# Nanobody mutants against a phage tail assembly chaperone

The target is a phage tail assembly chaperone from Nitrosomonadaceae, possibly just one domain of it.

Target sequence: MTQPKLKITPNPTFQGEVPIGGHGEAEPLVLQITFRHMGKKAARAWLVGMEGSERPAADTLLEIVSGVQDESGVEIPASAAVFEELMDNYPQPFADIVTAWSDFLTGARQKN

Starting nanobody, numbered sequentially along the chain: QVQLVESGGGLVQAGDSLRLSCAASGRTDDVFFMGWFRQAPGKERERVASIFEPLDFEDYADSVKGRFTISRDNAKRTLYLQMNTLKPEDTAVYYCAAHGESYGRYWGQGTQVTVSS

None of these binders has been made or tested, so all structures and binding effects are predictions.

## Leu55Thr

Leu55Thr reduces predicted binding relative to the parent, meaning the best design so far, here the starting nanobody. Leu55 in CDR2 rests against target Thr99 and Ser102, whereas the mutant has no reliable docking position. Threonine is shorter and more polar, so it probably covers that helical surface less well.

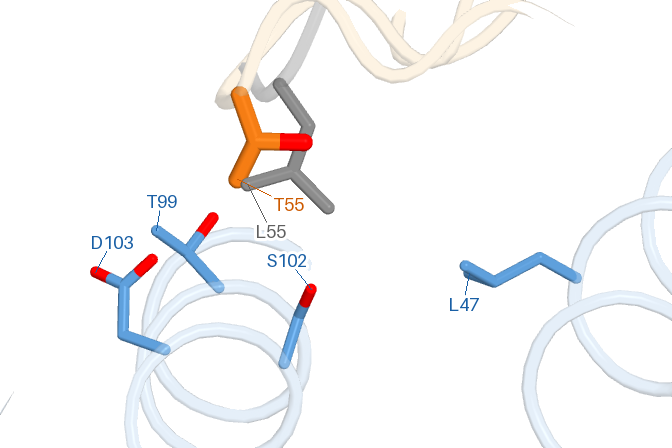
Leu55Thr near target Leu47, Thr99 and Ser102, with the old side chain gray, the new one orange and target residues blue. Here and below, any dashes link polar atoms that lie close in one sampled model; only those that persist from model to model count as bonds in the text.

## Phe57Leu and Tyr103Leu

Under Phe57Leu and Tyr103Leu, predicted binding is essentially unaffected. Phe57 in CDR2 lies across target Arg44, Leu47 and Val48, and leucine keeps only Leu47. The binder's Leu55 also slips off target Ser102. Position 103 in CDR3 makes no lasting contact with either side chain. The tie suggests that an aromatic ring at 57 is dispensable.

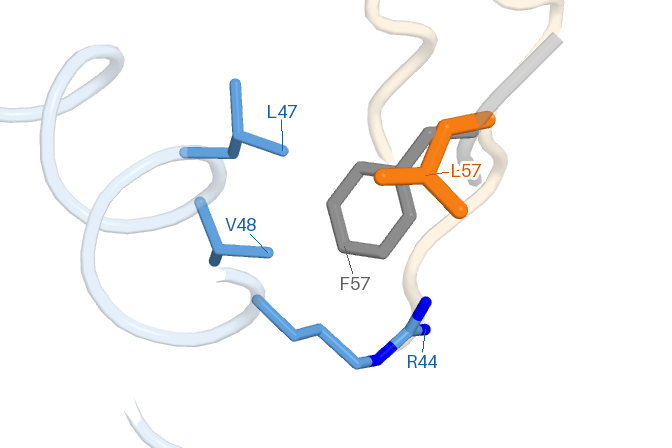
Phe57Leu beside target Arg44, Leu47 and Val48.

## Pro54Ser and Phe57Leu

The modelled interface after Pro54Ser and Phe57Leu is much less stable, and the mutant cannot be placed with confidence. Pro54 in CDR2 only grazes target Ala95 and Thr99, but proline also restricts the backbone. Since Leu57 is tolerated in the previous mutant, a loosened loop is a reasonable suspect, though Pro54Ser is not tried alone.

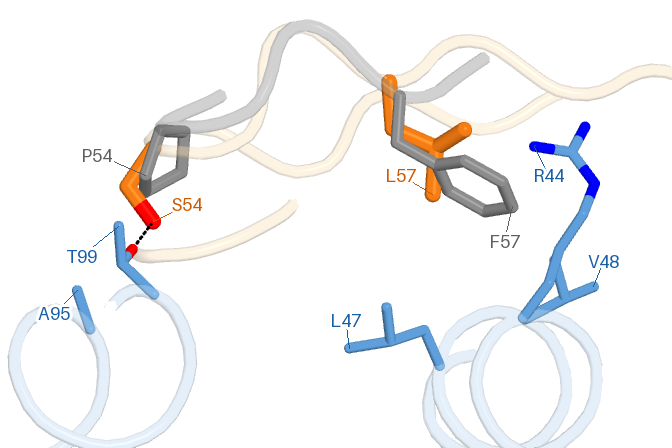
Pro54Ser and Phe57Leu with target Arg44, Leu47, Val48, Ala95 and Thr99.

## Asp29Ser and Phe57Glu

Predicted binding after Asp29Ser and Phe57Glu is far worse than the parent's, with no dependable pose. Asp29 in CDR1 merely brushes target Gln92, so position 57 is the likelier cause. Glutamate might pair with target Arg44, but it would also put a charge against hydrophobic Leu47 and Val48.

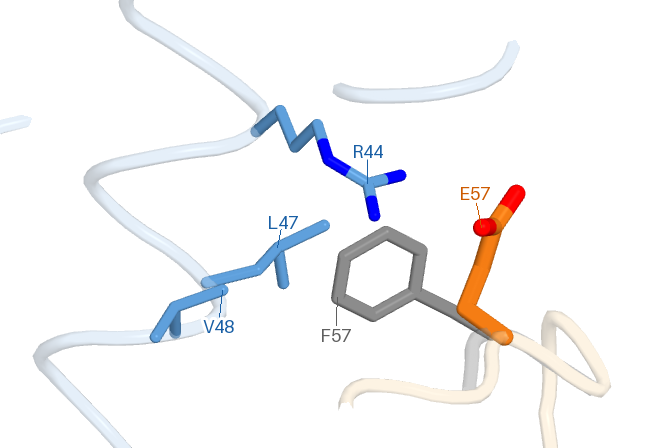
Phe57Glu laid onto the parent's pose, next to target Arg44, Leu47 and Val48.

## Ser50Glu, Asp59Gly and Glu101Asn

Ser50Glu, Asp59Gly and Glu101Asn versus the parent: a large predicted advantage to the parent. The mutant finds no convincing pose. In CDR2, Ser50 touches target Glu51, where another glutamate could be repelled, and Asp59 forms a salt bridge with target Arg44 that glycine cannot make. Glu101 in CDR3 lies along target Gln92, Pro93 and Phe94 and hydrogen-bonds to the backbone of Phe94 and Ala95. Any of these replacements could be responsible.

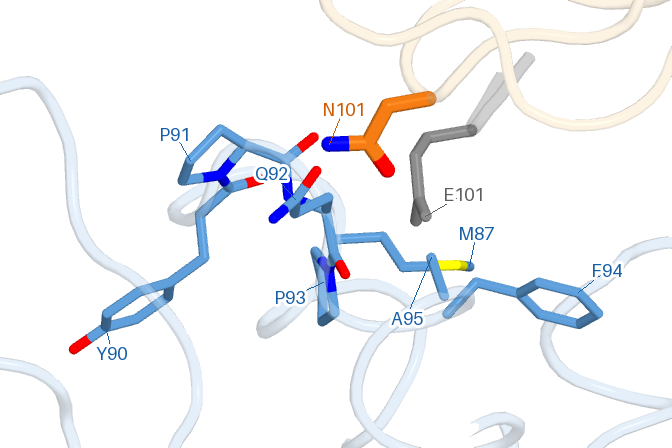
Glu101Asn laid onto the parent's pose, near target Gln92, Pro93, Phe94 and Ala95.

## Phe57Tyr and Tyr103Val

Phe57Tyr with Tyr103Val sharply reduces predicted binding and leaves the docking uncertain. Tyrosine adds only a hydroxyl to the ring that covers target Arg44, Leu47 and Val48, but that group may lack room or a partner. Tyr103 has no stable contact to lose, although a β-branched valine could reshape CDR3. The contacts do not settle which matters.

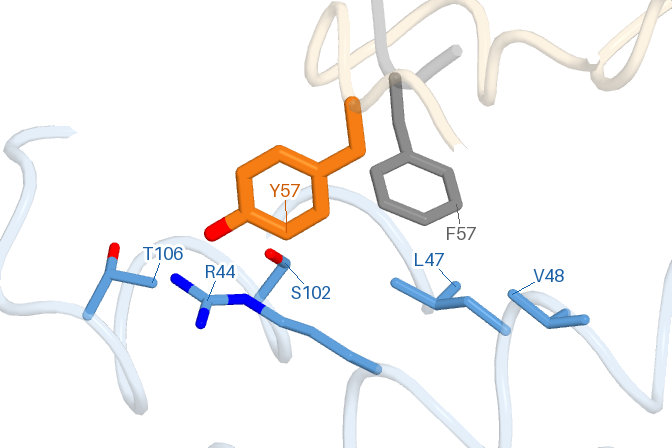
Phe57Tyr with target Arg44, Leu47, Val48, Ser102 and Thr106.

## Leu55Ser, Tyr103His and Arg105Tyr

Under Leu55Ser, Tyr103His and Arg105Tyr, computed binding is far worse, and no trustworthy pose emerges. Serine removes most of the side chain that meets target Thr99 and Ser102. Arg105 in CDR3 hydrogen-bonds to the backbone of target Glu51 and Gly52, an arrangement tyrosine is unlikely to reproduce. Both losses are plausible causes, while the part played by His103 is unknown.

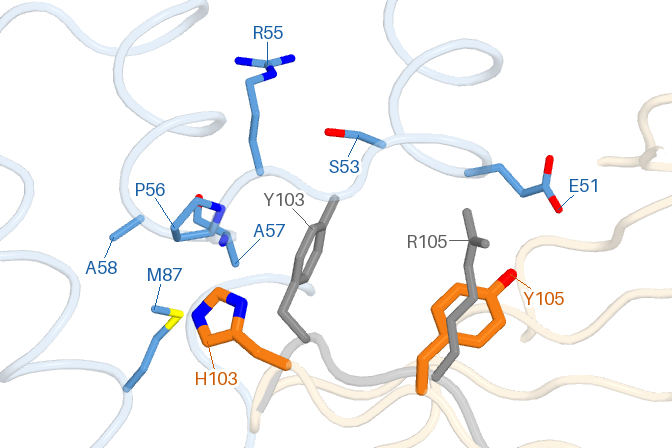
Arg105Tyr and Tyr103His laid onto the parent's pose, near target Glu51, Ser53, Arg55 and Ala57.

## Leu55Val

The predicted interface after Leu55Val is less stable, again without a well-defined pose. Valine is hydrophobic, so polarity alone cannot explain the threonine result. Both residues are shorter than leucine and branch at the β-carbon, which suggests that reach or shape matters against target Thr99 and Ser102.

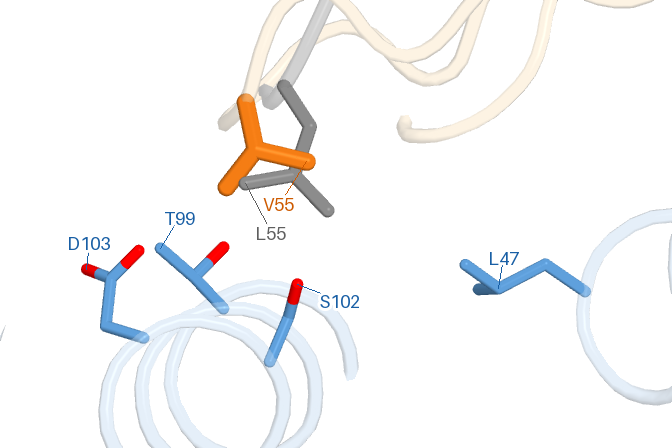
Leu55Val facing target Leu47, Thr99 and Ser102.

## Phe33Tyr and Leu55Pro

Predicted binding after Phe33Tyr and Leu55Pro falls far below the parent's, and the mutant has no clear placement. Phe33 in CDR1 sits against target Met50 and Glu51, where an added hydroxyl might crowd the fit. Proline at 55 gives up leucine's reach and constrains the backbone right after the binder's Pro54. Their effects cannot be separated.

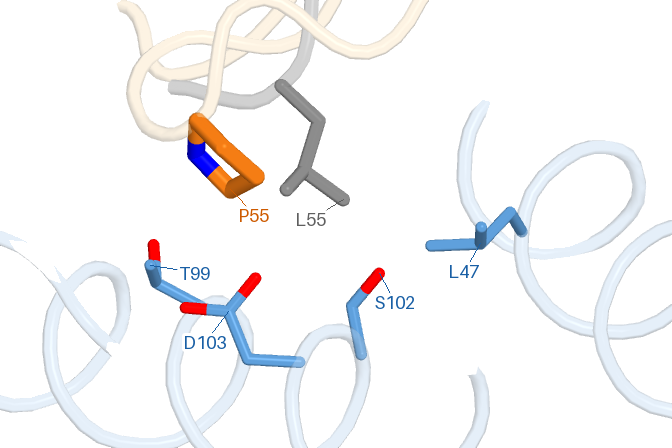
Leu55Pro near target Leu47, Thr99 and Ser102.

## His99Arg

His99Arg versus the parent: the predicted advantage goes to the mutant. His99 in CDR3 hardly reaches target Glu51, while arginine hydrogen-bonds to the backbone of target Met50, Ser53 and Arg55. The binder's Arg105 also gains a bond to the target's Ser53 backbone. A long side chain rich in hydrogen-bond donors appears well suited to the carbonyls around this loop. This mutant becomes the parent.

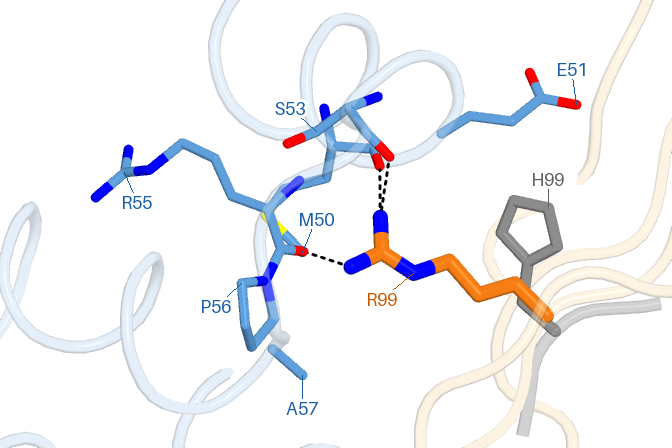
His99Arg among target Met50, Glu51, Ser53 and Arg55.

## Met34Gln and Leu55Val

Met34Gln with Leu55Val lowers predicted binding. Met34 in CDR1 has no consistent target contact, and glutamine only skims target Glu51. This time Val55 does keep target Thr99 and Ser102. Elsewhere, binder Phe32, Phe33 and Glu58 gain contacts, while Pro54 loses target Ala95 and Arg105 loses its bond to target Ser53.

These trades do not clearly explain the drop. Valine is already unfavorable alone, and position 34 usually points into the nanobody core, where glutamine may fit poorly.

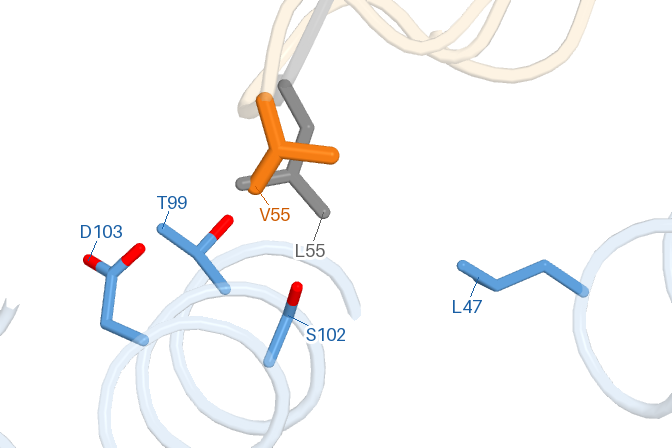
Leu55Val with target Leu47, Thr99 and Ser102.

## Phe33Ala, Phe52Ile and Pro54Thr

Under Phe33Ala, Phe52Ile and Pro54Thr, predicted binding is better. Ala33 keeps target Glu51 but loses Met50, and Ile52 in CDR2 keeps target Leu47 but loses Val98. Thr54 gives up proline's contact with target Ala95 and just grazes Thr99. Meanwhile, binder Phe32 spreads onto target Ala95 and Val98, and the backbone of binder Gly35 bonds to target Glu51. Binder Arg105 loses its links to target Ser53 and Glu54.

Removing bulky rings may let CDR1 settle closer, though no single replacement can be credited. Proline at 54 is evidently not essential in this setting. All three replacements carry forward.

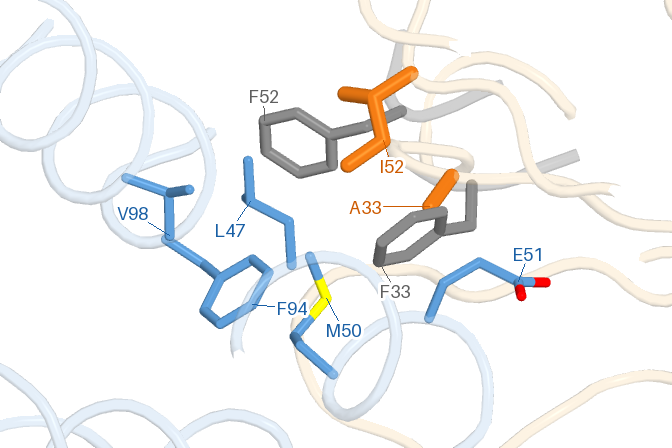
Phe52Ile and Phe33Ala against target Leu47, Met50, Glu51, Phe94 and Val98.

## Phe57Leu and Tyr103Gly

The modelled interface after Phe57Leu and Tyr103Gly is more stable. Leu57 again retains only target Leu47, while Gly103 comes lightly against target Ala57, Met87 and Phe94, where tyrosine has no settled contact. Binder Ala33, Ala97 and Arg99 gain target Met50, Glu51 and Phe94, respectively. In exchange, binder Gly35 and Ser50 lose target Glu51, and Arg99 loses its bond to target Ser53.

Glycine may let CDR3 lie closer, but both the parent and the partner replacement differ from the earlier Phe57Leu mutants, so the cause is uncertain. Both replacements join the parent.

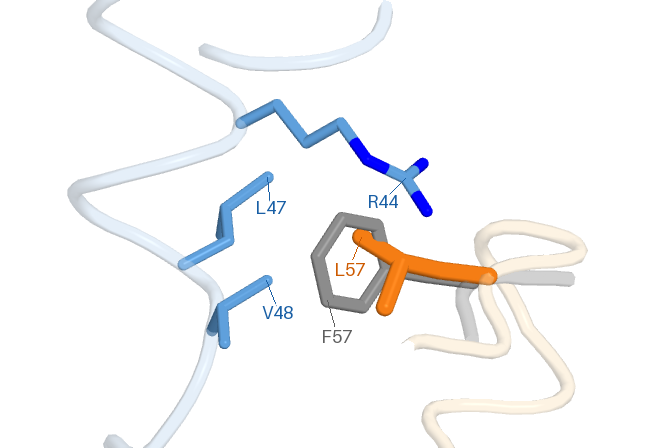
Phe57Leu next to target Arg44, Leu47 and Val48.

## Glu101Tyr

Predicted binding after Glu101Tyr is worse than the parent's. Tyrosine still touches target Gln92 and Ala95 and keeps the backbone-to-backbone hydrogen bond with Ala95, but the one with target Phe94 disappears. Binder Phe32 also loses Phe94. The bulky ring probably nudges the loop out of alignment.

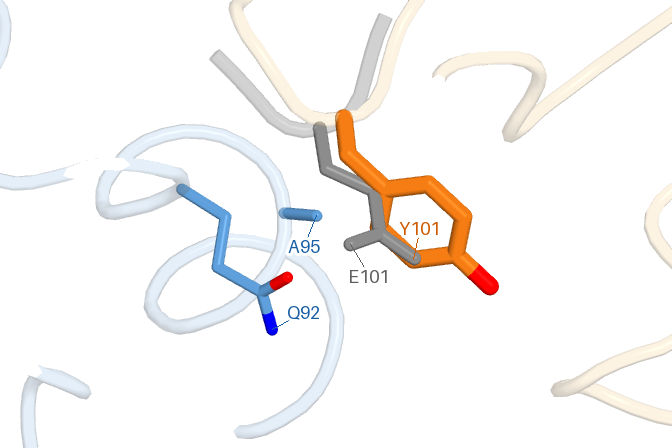
Glu101Tyr beside target Gln92 and Ala95.

## Ala33Arg and Asp59Met

Ala33Arg and Asp59Met versus the parent: the prediction strongly favors the parent, and the mutant has no credible pose. Ala33 fits against target Met50 and Glu51, where arginine may be too large despite the nearby negative charge. Methionine at 59 could still touch target Val48 but cannot form aspartate's salt bridge with Arg44. Either change could account for the result.

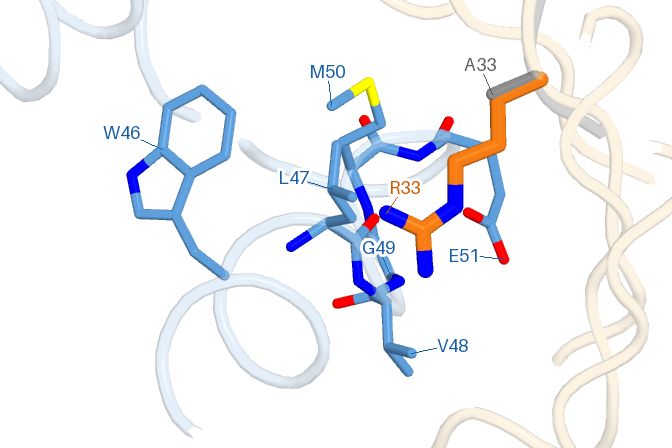
Ala33Arg laid onto the parent's pose, near target Leu47, Met50 and Glu51.

## Phe32Met, Ile52Asn and Arg99Val

Phe32Met, Ile52Asn and Arg99Val together do essentially nothing to predicted binding. Met32 covers the same target residues as phenylalanine: Met50, Phe94, Ala95 and Val98. Asn52 gives up target Leu47 and only brushes Met50. Val99 loses arginine's hydrogen bonds but nestles against target Met50, Glu51 and Phe94, while binder Arg105 trades target Glu54 for a bond to Thr60. Gains and losses may cancel, and the parent stays.

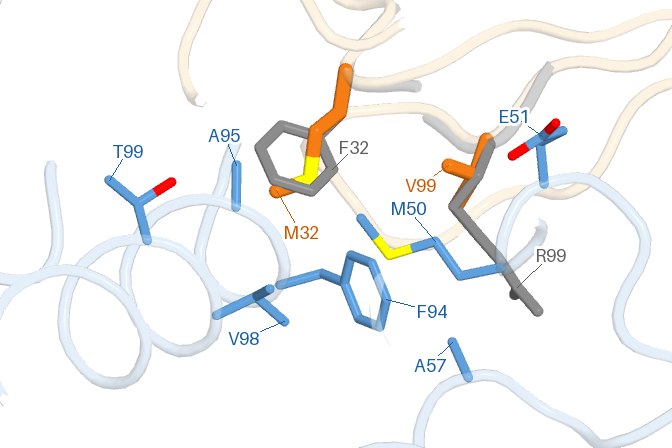
Phe32Met and Arg99Val with target Met50, Glu51, Phe94, Ala95 and Val98.

## Arg99Gly and Glu101Lys

Under Arg99Gly and Glu101Lys, predicted binding improves. Gly99 abandons arginine's hydrogen bonds and packing, staying only faintly in touch with target Glu51. Binder Arg105 now bonds to the target's Met50 backbone instead of Glu54, and Ile52 gains target Met50. Lys101 preserves glutamate's packing on target Gln92 and Ala95 and its backbone bonds with Phe94 and Ala95.

Arg105 may be taking over part of Arg99's role, and the contacts at 101 survive a charge reversal. Neither replacement is isolated, and both are kept.

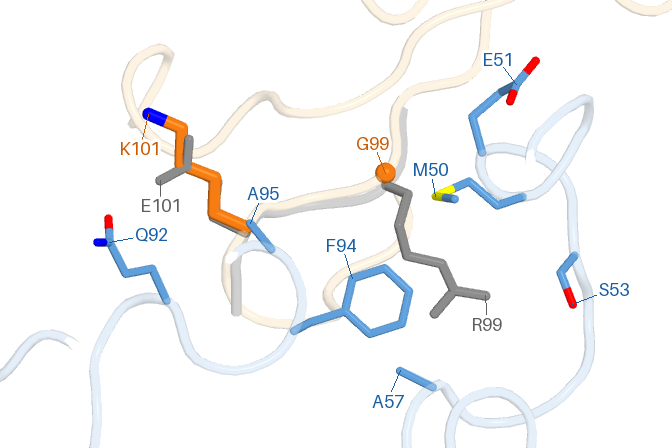
Glu101Lys and Arg99Gly near target Met50, Glu51, Gln92, Phe94 and Ala95.

## What this target wants from a binder

The last mutant is the best overall, with a confidently modelled interface and far better predicted binding than the start. It carries Phe33Ala, Phe52Ile, Pro54Thr, Phe57Leu, His99Gly, Glu101Lys and Tyr103Gly.

Final sequence: QVQLVESGGGLVQAGDSLRLSCAASGRTDDVFAMGWFRQAPGKERERVASIIETLDLEDYADSVKGRFTISRDNAKRTLYLQMNTLKPEDTAVYYCAAGGKSGGRYWGQGTQVTVSS

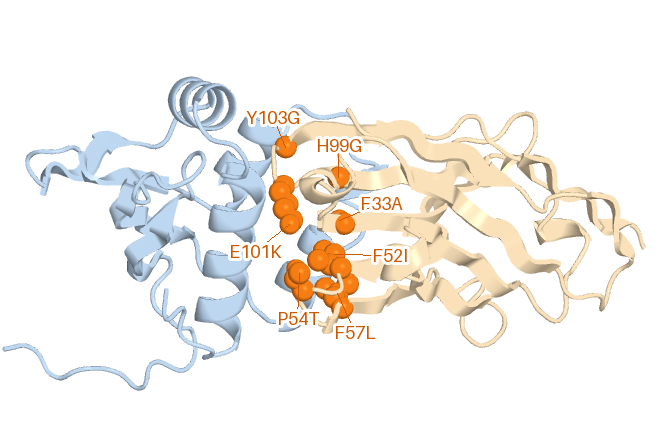
The final complex, with the target pale blue, the binder pale orange and side chains that differ from the start as orange spheres.

The predictions favor hydrophobic cover for the target's helices. Binder Phe32 spans target Met50, Phe94, Ala95 and Val98, and methionine can make the same contacts. Binder Ile52, Leu55 and Leu57 gather around target Leu47, with Leu55 also reaching Thr99 and Ser102. Leucine at 55 has the clearest support, since both threonine and valine do worse on their own.

They also favor a few well-placed polar groups. Binder Asp59 pairs with target Arg44, framework Arg45 with target Glu54, and Ser50 with target Gly49 and Glu51. Binder Arg105 donates a hydrogen bond to the target's Met50 backbone. Position 101 bonds through its own backbone to target Phe94 and Ala95, which a flexible glutamate or lysine preserves better than tyrosine.

Small residues at binder positions 33, 99 and 103 appear in favored combinations, although arginine at 99 also beats the original histidine. The predictions argue against shortening Leu55 or putting tyrosine at 101. More tentatively, because the evidence comes from combined replacements, they argue against glutamate or tyrosine at 57, tyrosine or arginine at 33, and giving up Asp59 or Arg105.